Mutational analysis of a nanobody designed against a hemerythrin-like protein

The target was a hemerythrin-like domain-containing protein from Burkholderiales, or possibly one domain of it. The site was a mostly helical surface formed by segments near the two ends of its chain. All structures were computer models, and every effect on binding was predicted from those models rather than measured.

Target sequence: MDISRFMDHHVDILHSIREMRDHSKAGVAEHAGEISRAIMKLRSKVSLHLATENKVMYPAIYALQDPEITKLAHGFQDEMDGLARAFDGFCRRWRQARAVAEDPEGFRNDANTVIKALHQRIQRENMHFYPRLIQAA

Starting nanobody (VHH) sequence: EVQLVESGGGLVQAGGSLRLSCAASGSISSALLVGWYRQAPGKQRVVVASILGDDDPAYSNSVKGRFTISRDNAKNTVYLQMNSLKPEDTAVYYCWLIFRSSTFYWGQGTQVTVSS

The predicted pose of the binder on its target:
Amino acid sequence: MDISRFMDHHVDILHSIREMRDHSKAGVAEHAGEISRAIMKLRSKVSLHLATENKVMYPAIYALQDPEITKLAHGFQDEMDGLARAFDGFCRRWRQARAVAEDPEGFRNDANTVIKALHQRIQRENMHFYPRLIQAA
Amino acid sequence: EVQLVESGGGLVQAGGSLRLSCAASGSISSALLVGWYRQAPGKQRVVVASILGDDDPAYSNSVKGRFTISRDNAKNTVYLQMNSLKPEDTAVYYCWLIFRSSTFYWGQGTQVTVSS
Repeated sequence: MDISRFMDHHVDILHSIREMRDHSKAGVAEHAGEISRAIMKLRSKVSLHLATENKVMYPAIYALQDPEITKLAHGFQDEMDGLARAFDGFCRRWRQARAVAEDPEGFRNDANTVIKALHQRIQRENMHFYPRLIQAA
Repeated sequence: EVQLVESGGGLVQAGGSLRLSCAASGSISSALLVGWYRQAPGKQRVVVASILGDDDPAYSNSVKGRFTISRDNAKNTVYLQMNSLKPEDTAVYYCWLIFRSSTFYWGQGTQVTVSS
């Protein structure tokens, strides 16, 4: 199983987060169009990543029948449902440039919660999950 | 095959600083994830810091704010700057790299001992 592929997805996701944050720093209302497009790009990348984890990575992990790795994977997989729902809600709320432009403070507060959580999850996978999977393979 | 050699460890008093270096025998420019883990006597190894790609550093809660990871691709070296050291930071520190081929490398380690 090629775990580095999932880390490459993380690099792409982090680039899209940075793009969104850069537009937000330049002015949320002034750049609402760019922000909504960056959100839709981010949504596309996250959706592909999560689908690939669920359909390829997790089944392959469980097929190893390794109790230690299975326990670790269950912990990460169980946490993902809440984050995925929060992220989907974030994307639906802010997909339209008008919504972003009309409520810049609401967008900033929501992003500081949801996008920060996504970023922190990516970092935990890189530090504590993927290296263990590569070592077990 | 890439070989990693850690250096810069030693004995230091609490509150002191050390800078660890990890010299790679080949190019690290294509290393996707680089990091440090440590192992204290009788304990399991734990990851303390990592960089995804060129510029996304992450830290464990126990070292956040005190340690700084960096990479210098031109010198094929990864660094760990350790400030405000505590006795609980006493461990053997290992650098590790993961390449896009999913190949994992780690070194022999360098001992860090922090006295009270």

Residues were numbered sequentially along each chain, without an antibody numbering scheme. Every mutation was made in the binder, on the running best, which at first was the starting nanobody.

1. P57T in CDR2 was combined with S102N in CDR3, and predicted affinity fell. T57 kept the backbone hydrogen bond to target Q123. N102 packed against target D2, to which serine had hydrogen-bonded, and bonded to the backbone of target I3 and S4. Binder I98 also lost contact with target P131. The cost could not be assigned to either mutation, and the starting nanobody remained the running best.

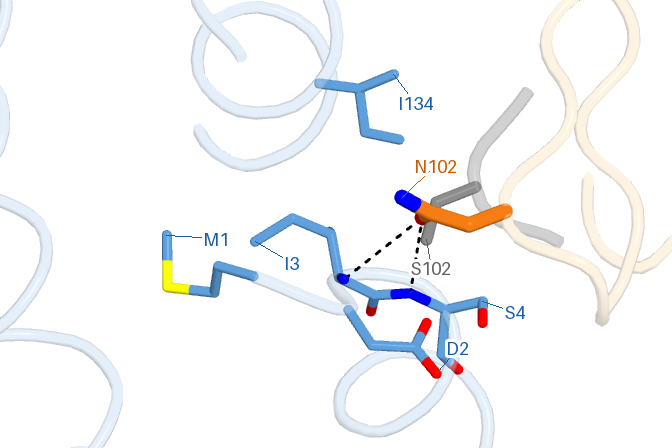
S102N is shown with target M1, D2, I3, S4 and I134, with the old side chain in gray, the new one in orange and target residues in blue. In every panel, a dashed line is a polar contact in that particular model; a bond that most other predictions lack is treated as absent in the text.

2. Together, D56G in CDR2 and F104L in CDR3 were predicted to be harmful. D56 had rested against target L14 and hydrogen-bonded to target H119 and Q123, whereas glycine only grazed Q123, although binder D55 took over some of those contacts. L104 still met target I134 and Q135. The lost aspartate therefore seemed the likelier cause, but the pair did not isolate it.

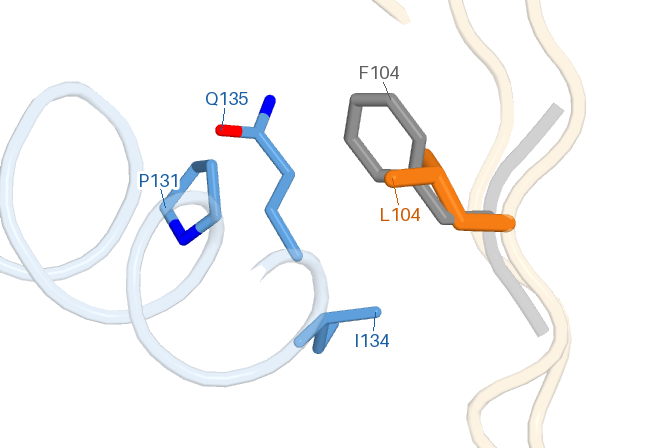
F104L is shown beside target P131, I134 and Q135.

3. With I98L in CDR3, predicted affinity fell sharply. Isoleucine had lain against the nonpolar target residues P131 and I134, but the leucine variant could not be placed reliably on the target. Because the two side chains differ in branching and hardly at all in size, this patch probably required a particular shape.

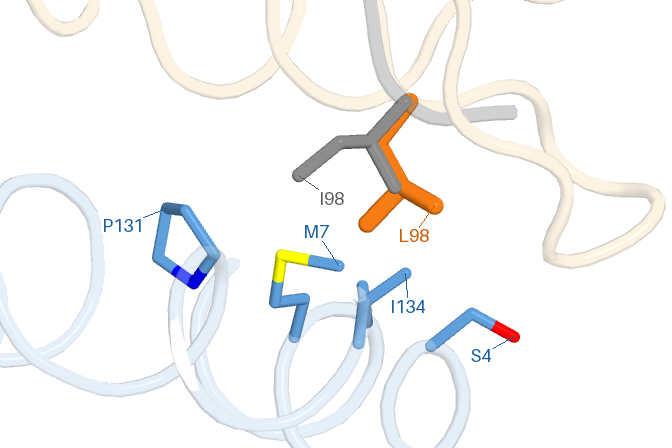
I98L is superimposed on the earlier design's pose, with target S4, M7, P131 and I134.

4. G53K in CDR2 was predicted to be helpful, and this design became the running best. Glycine had made no stable contact, and lysine only brushed target V11. Nearby, however, binder D54 gained hydrogen bonds to target H15 and R18. Bonding between CDR3 and target S4 was also rearranged, and binder L52 left target N126. The benefit may have come indirectly, through a change in loop conformation.

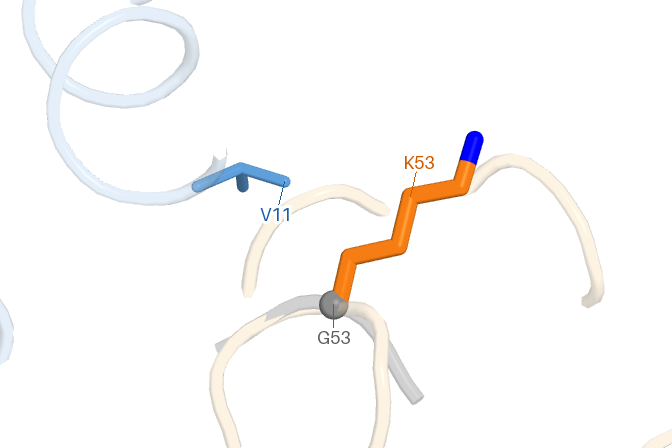
G53K is shown next to target V11.

5. Predicted affinity rose with D54G in CDR2, which joined K53 in the running best. The mutation removed the hydrogen bond to target H15 but preserved the backbone bond to target R18, so the aspartate side chain appeared dispensable. The contacts did not explain the gain, although glycine may have relieved backbone strain in the loop.

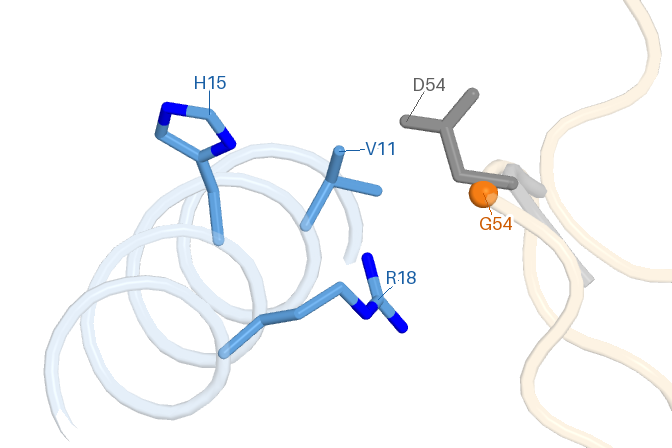
D54G is shown with target V11, H15 and R18.

6. D56F in CDR2 was expected to hurt binding. The ring lay against target L14, H15 and R18, but the aspartate's hydrogen bonds to target H119 and Q123 were gone, and binder W96 lost contact with target P131. Added nonpolar surface apparently did not make up for the polar pairing.

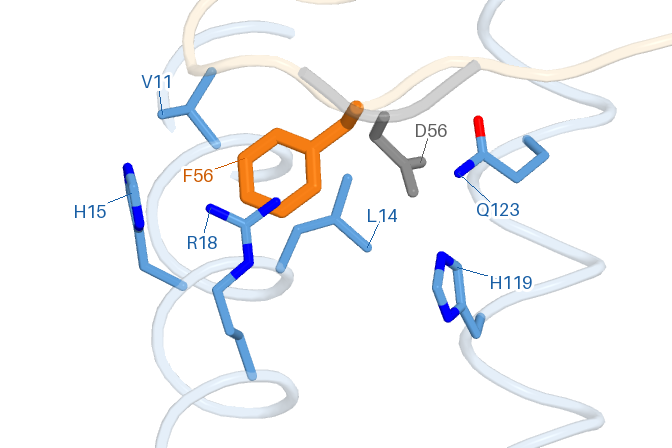
D56F is shown among target V11, L14, H15, R18, H119 and Q123.

7. The CDR1 mutation L33V was predicted to be very harmful. Leucine had reached target M7 and N126, while the shorter valine reached only M7. New framework contacts formed, but binder D56 came away from target L14 and H119. This suggested that shortening the side chain had shifted how the whole nanobody sat.

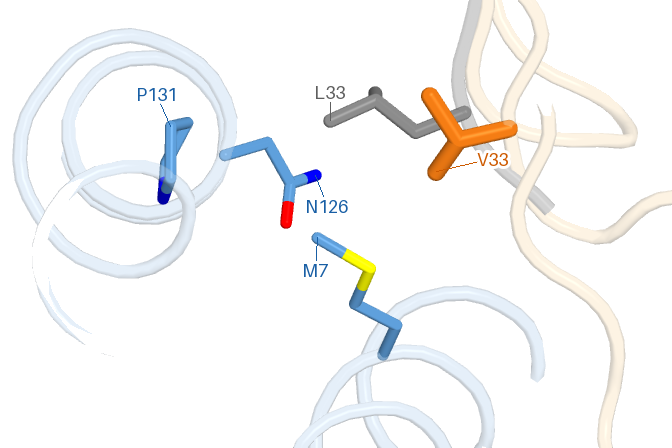
L33V is shown with target M7, N126 and P131.

8. When S50V and D56E were introduced together in CDR2, predicted affinity fell steeply. Valine packed against target M127, which serine had only skimmed. Glutamate kept the negative charge but lost the hydrogen bonds to target H119 and Q123, and the backbone bond from binder P57 to Q123 also disappeared. The longer acid may have fitted poorly, though a cost from V50 could not be excluded.

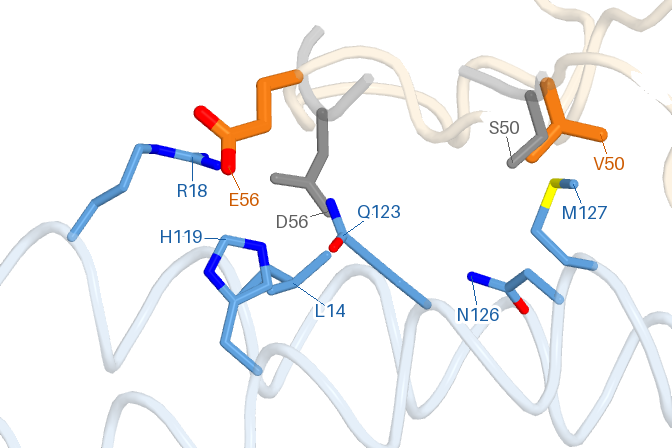
D56E and S50V are shown with target L14, R18, H119, Q123, N126 and M127.

9. I98G in CDR3 was expected to hurt binding severely. In the running best, isoleucine touched target M7, P131 and I134, whereas glycine made no lasting contact. Binder F104 picked up target M7 but lost target Q135. Taken with design 3, the result suggested that this hydrophobic patch needed both the bulk and the shape of isoleucine.

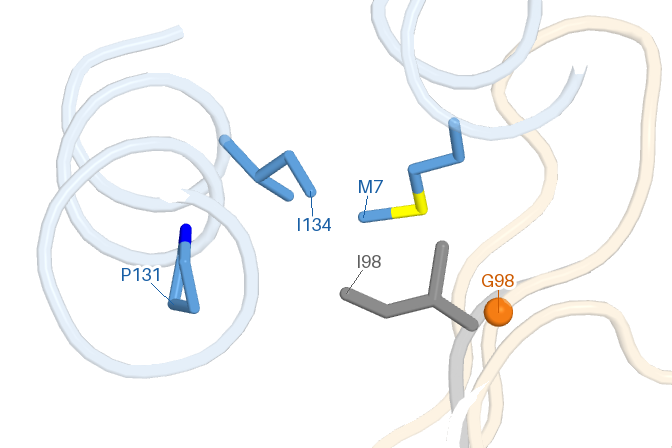
I98G is shown with target M7, P131 and I134.

10. A large fall in predicted affinity followed A58P in CDR2. Alanine had fitted against target Q123 and M127, while proline held no steady contact. Binder D56 also lost target L14 and H119, which were taken up by binder D55 and Y59, respectively. Proline restricts the backbone and lacks an amide hydrogen, so it may have distorted this segment.

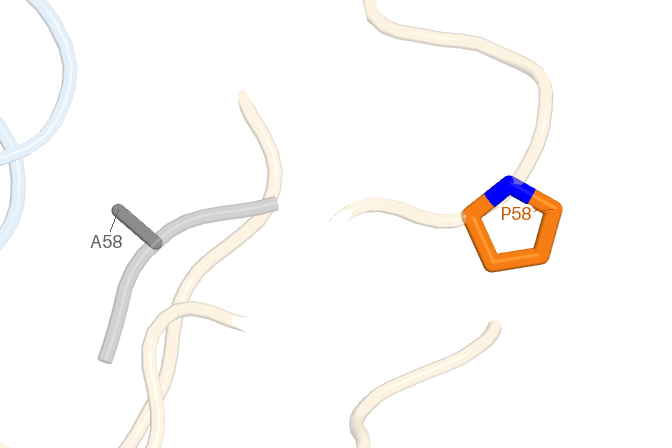
A58P is shown with the old binder overlaid on the new pose, with no target residue close enough to be drawn.

11. The pairing of L33Q in CDR1 with S102F in CDR3 was predicted to be strongly harmful. L33 had contacted target M7 and N126, and S102 had hydrogen-bonded to target D2 and the backbone of I3 and S4. The variant gave no dependable model of the complex. Either a polar group beside the target's methionine or a ring in place of the hydroxyl could have been responsible.

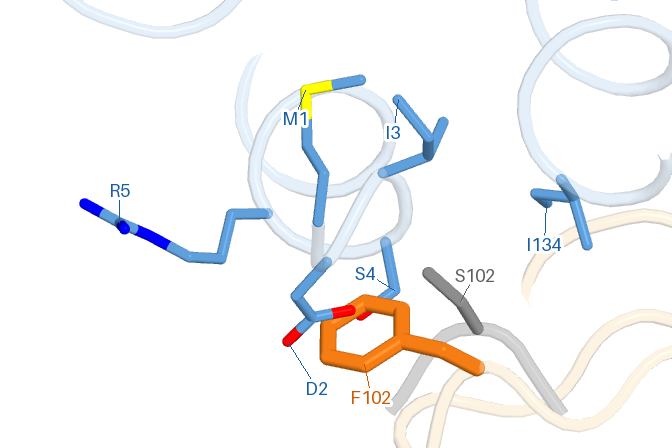
S102F is superimposed on the earlier design's pose, with target M1, D2, I3, S4, R5 and I134.

12. S102F was then made alone, and predicted affinity again fell sharply. No binding orientation could be assigned with confidence, so this mutation sufficed for a large predicted loss, and the effect of L33Q remained unknown. The phenyl ring could not reproduce serine's side-chain hydrogen bonding and was probably too bulky for the space beside the target's N terminus.

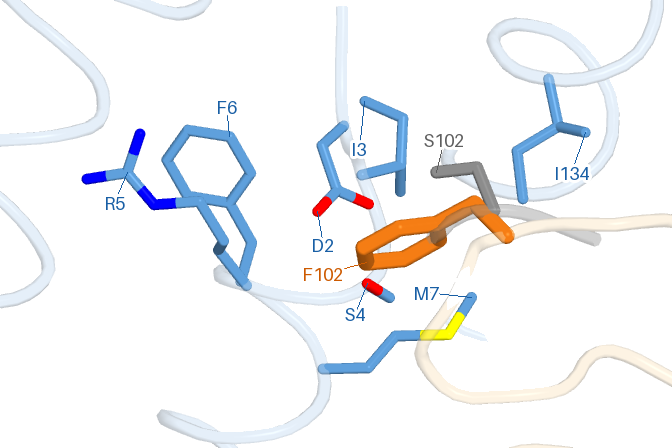
S102F is overlaid on the earlier design's pose, with target D2, I3, S4, R5, F6, M7 and I134.

13. L33E in CDR1 and Y59E in CDR2 were jointly expected to hurt binding greatly. The resulting complex was too uncertain for contacts to be read. Y59 had made only glancing contact with target M127, whereas L33 had sat against target M7 and N126. Burying a charge beside M7 was a plausible cause, but neither mutation was tested alone.

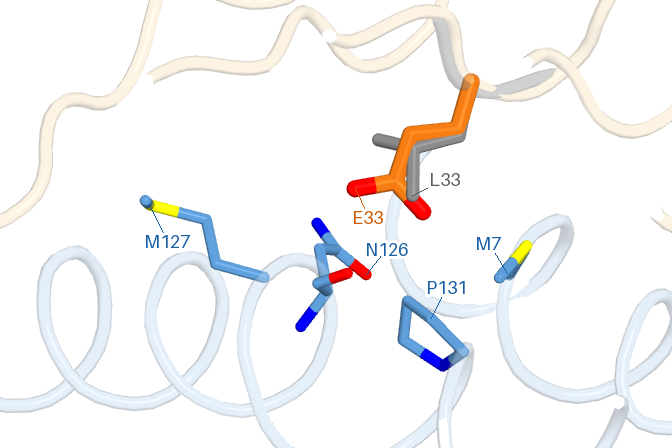
L33E is placed on the earlier design's pose, with target M7, N126, M127 and P131.

14. Predicted affinity fell with L32H in CDR1. Leucine had packed along target S4, M7 and D8. Histidine kept M7 and hydrogen-bonded to D8, but binder S101 and S102 lost their backbone bonds to target S4 and D2, respectively. The new polar contact seemed not to repay the reduced packing and the disturbance to CDR3.

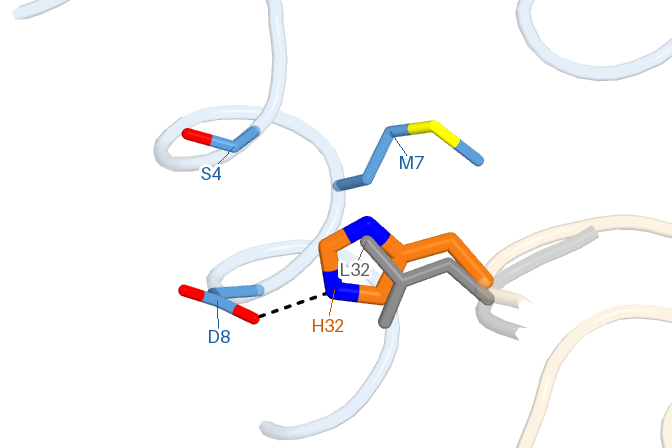
L32H is shown beside target S4, M7 and D8.

15. The CDR2 mutations L52G and Y59F were together predicted to be highly harmful. L52 had covered target H10 and V11, and the variant had no trustworthy placement on the target. Y59F removed only a hydroxyl from a residue at the edge of the interface, so loss of the leucine was the more likely explanation, though an unproven one.

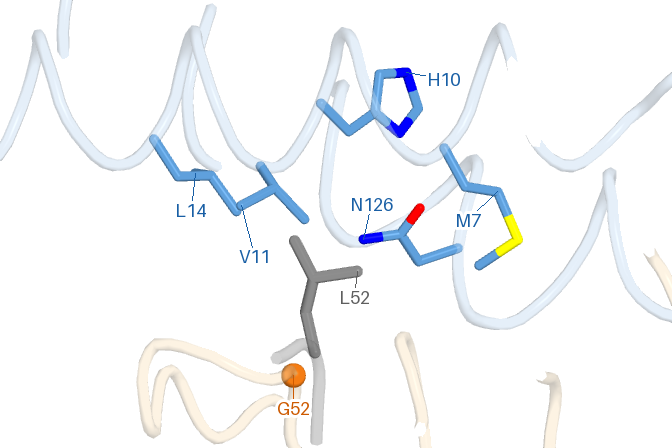
L52G is shown with target M7, H10, V11, L14 and N126.

16. A58N in CDR2 was expected to hurt binding badly. Asparagine still lay against target Q123 and M127, but binder D55 displaced D56 as the partner of target L14 and H119. D56 had lost the same contacts with proline in design 10, which suggested that the small alanine allowed this part of CDR2 to sit closely against the target.

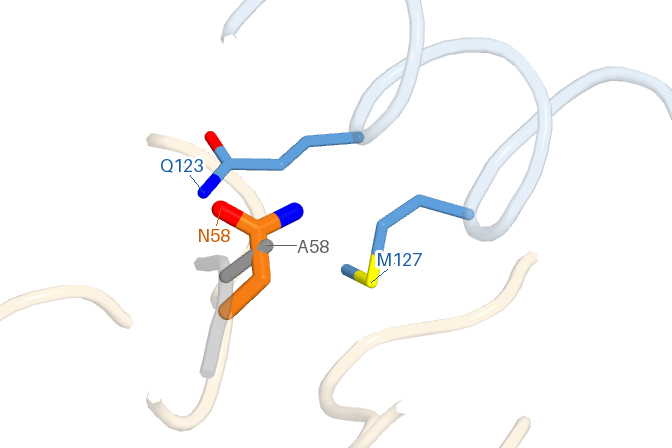
A58N is shown with target Q123 and M127.

17. For D56Y in CDR2, predicted affinity fell. Tyrosine leaned on target L14 and R18 and hydrogen-bonded to the backbone of target H15, but it gave up the bonds to target H119 and Q123. Every replacement tried at position 56 had lost those bonds, consistent with a preference for aspartate's short reach and carboxylate group.

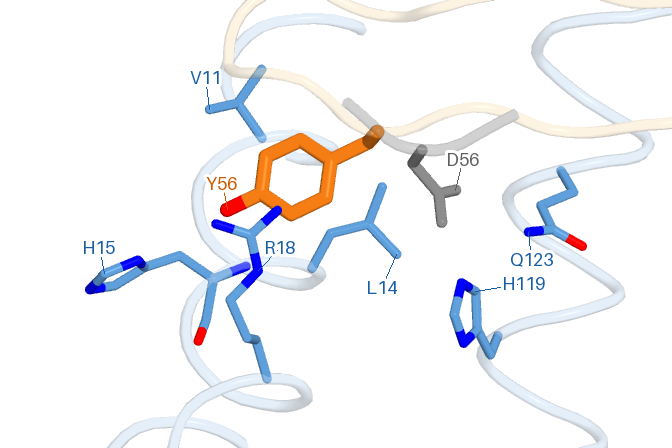
D56Y is shown among target V11, L14, H15, R18, H119 and Q123.

18. S101R and S102N were combined in CDR3, and predicted affinity rose, making this design the running best. R101 kept serine's backbone bond to target S4. N102 extended the hydrogen bonding with the target backbone to M1, added a bond from its own backbone to S4, and gained packing against target D2 and I3. Binder R100 also gained packing against target D8. These contacts pointed to the asparagine amide, which can both donate and accept hydrogen bonds. However, S102N had accompanied a predicted loss in design 1, with a different partner and background, so only the pair could be credited.

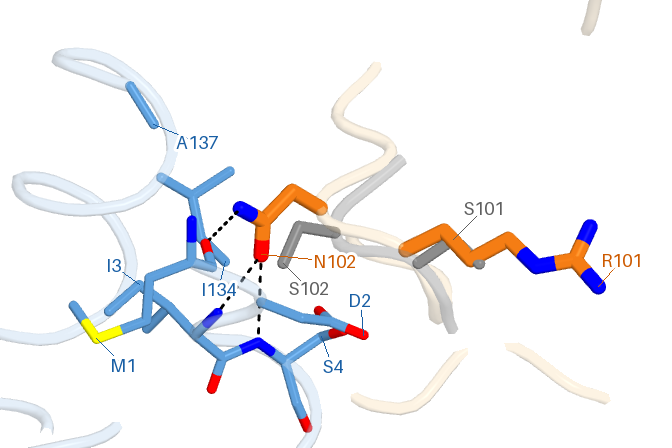
S102N and S101R are shown with target M1, D2, I3, S4, I134 and A137.

The best design overall carried G53K, D54G, S101R and S102N. Its predicted affinity was far above that of the starting nanobody, and its interface was modelled with confidence.

Final sequence: EVQLVESGGGLVQAGGSLRLSCAASGSISSALLVGWYRQAPGKQRVVVASILKGDDPAYSNSVKGRFTISRDNAKNTVYLQMNSLKPEDTAVYYCWLIFRRNTFYWGQGTQVTVSS

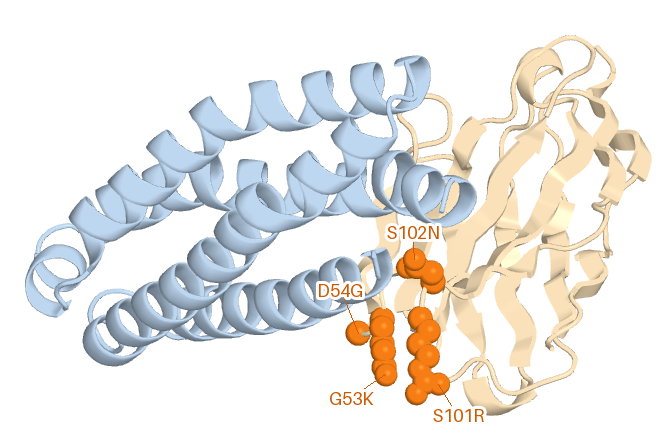
The whole final complex is shown with the target in pale blue, the binder in pale orange and the side chains that differ from the start as orange spheres.

Overall, the predictions favored a closely fitted nonpolar core. On the binder, this meant leucines at 32 and 33 against target M7, isoleucine at 98 against target M7, P131 and I134, and a small alanine at 58 against target Q123 and M127. Leucine at 52, over target H10, V11 and L14, probably belonged in this group. Binder V47, W96 and F104 added packing, and binder R100 formed a salt bridge with target D8, but their individual contributions were not tested.

Around that core, the predictions favored short polar side chains on the binder: aspartate at 56 for target H119 and Q123, and at 102 either serine or, alongside R101, asparagine for the target's N-terminal backbone. Lysine at 53 and glycine at 54 were also preferred, possibly for their effect on loop shape. The changes to avoid were aromatic rings at 56 or 102, histidine at 32, a shorter side chain at 33, proline or asparagine at 58, and removal or rebranching of the side chain at 98. Polar or charged residues at 33 also looked unfavorable, although they were tried only in combination.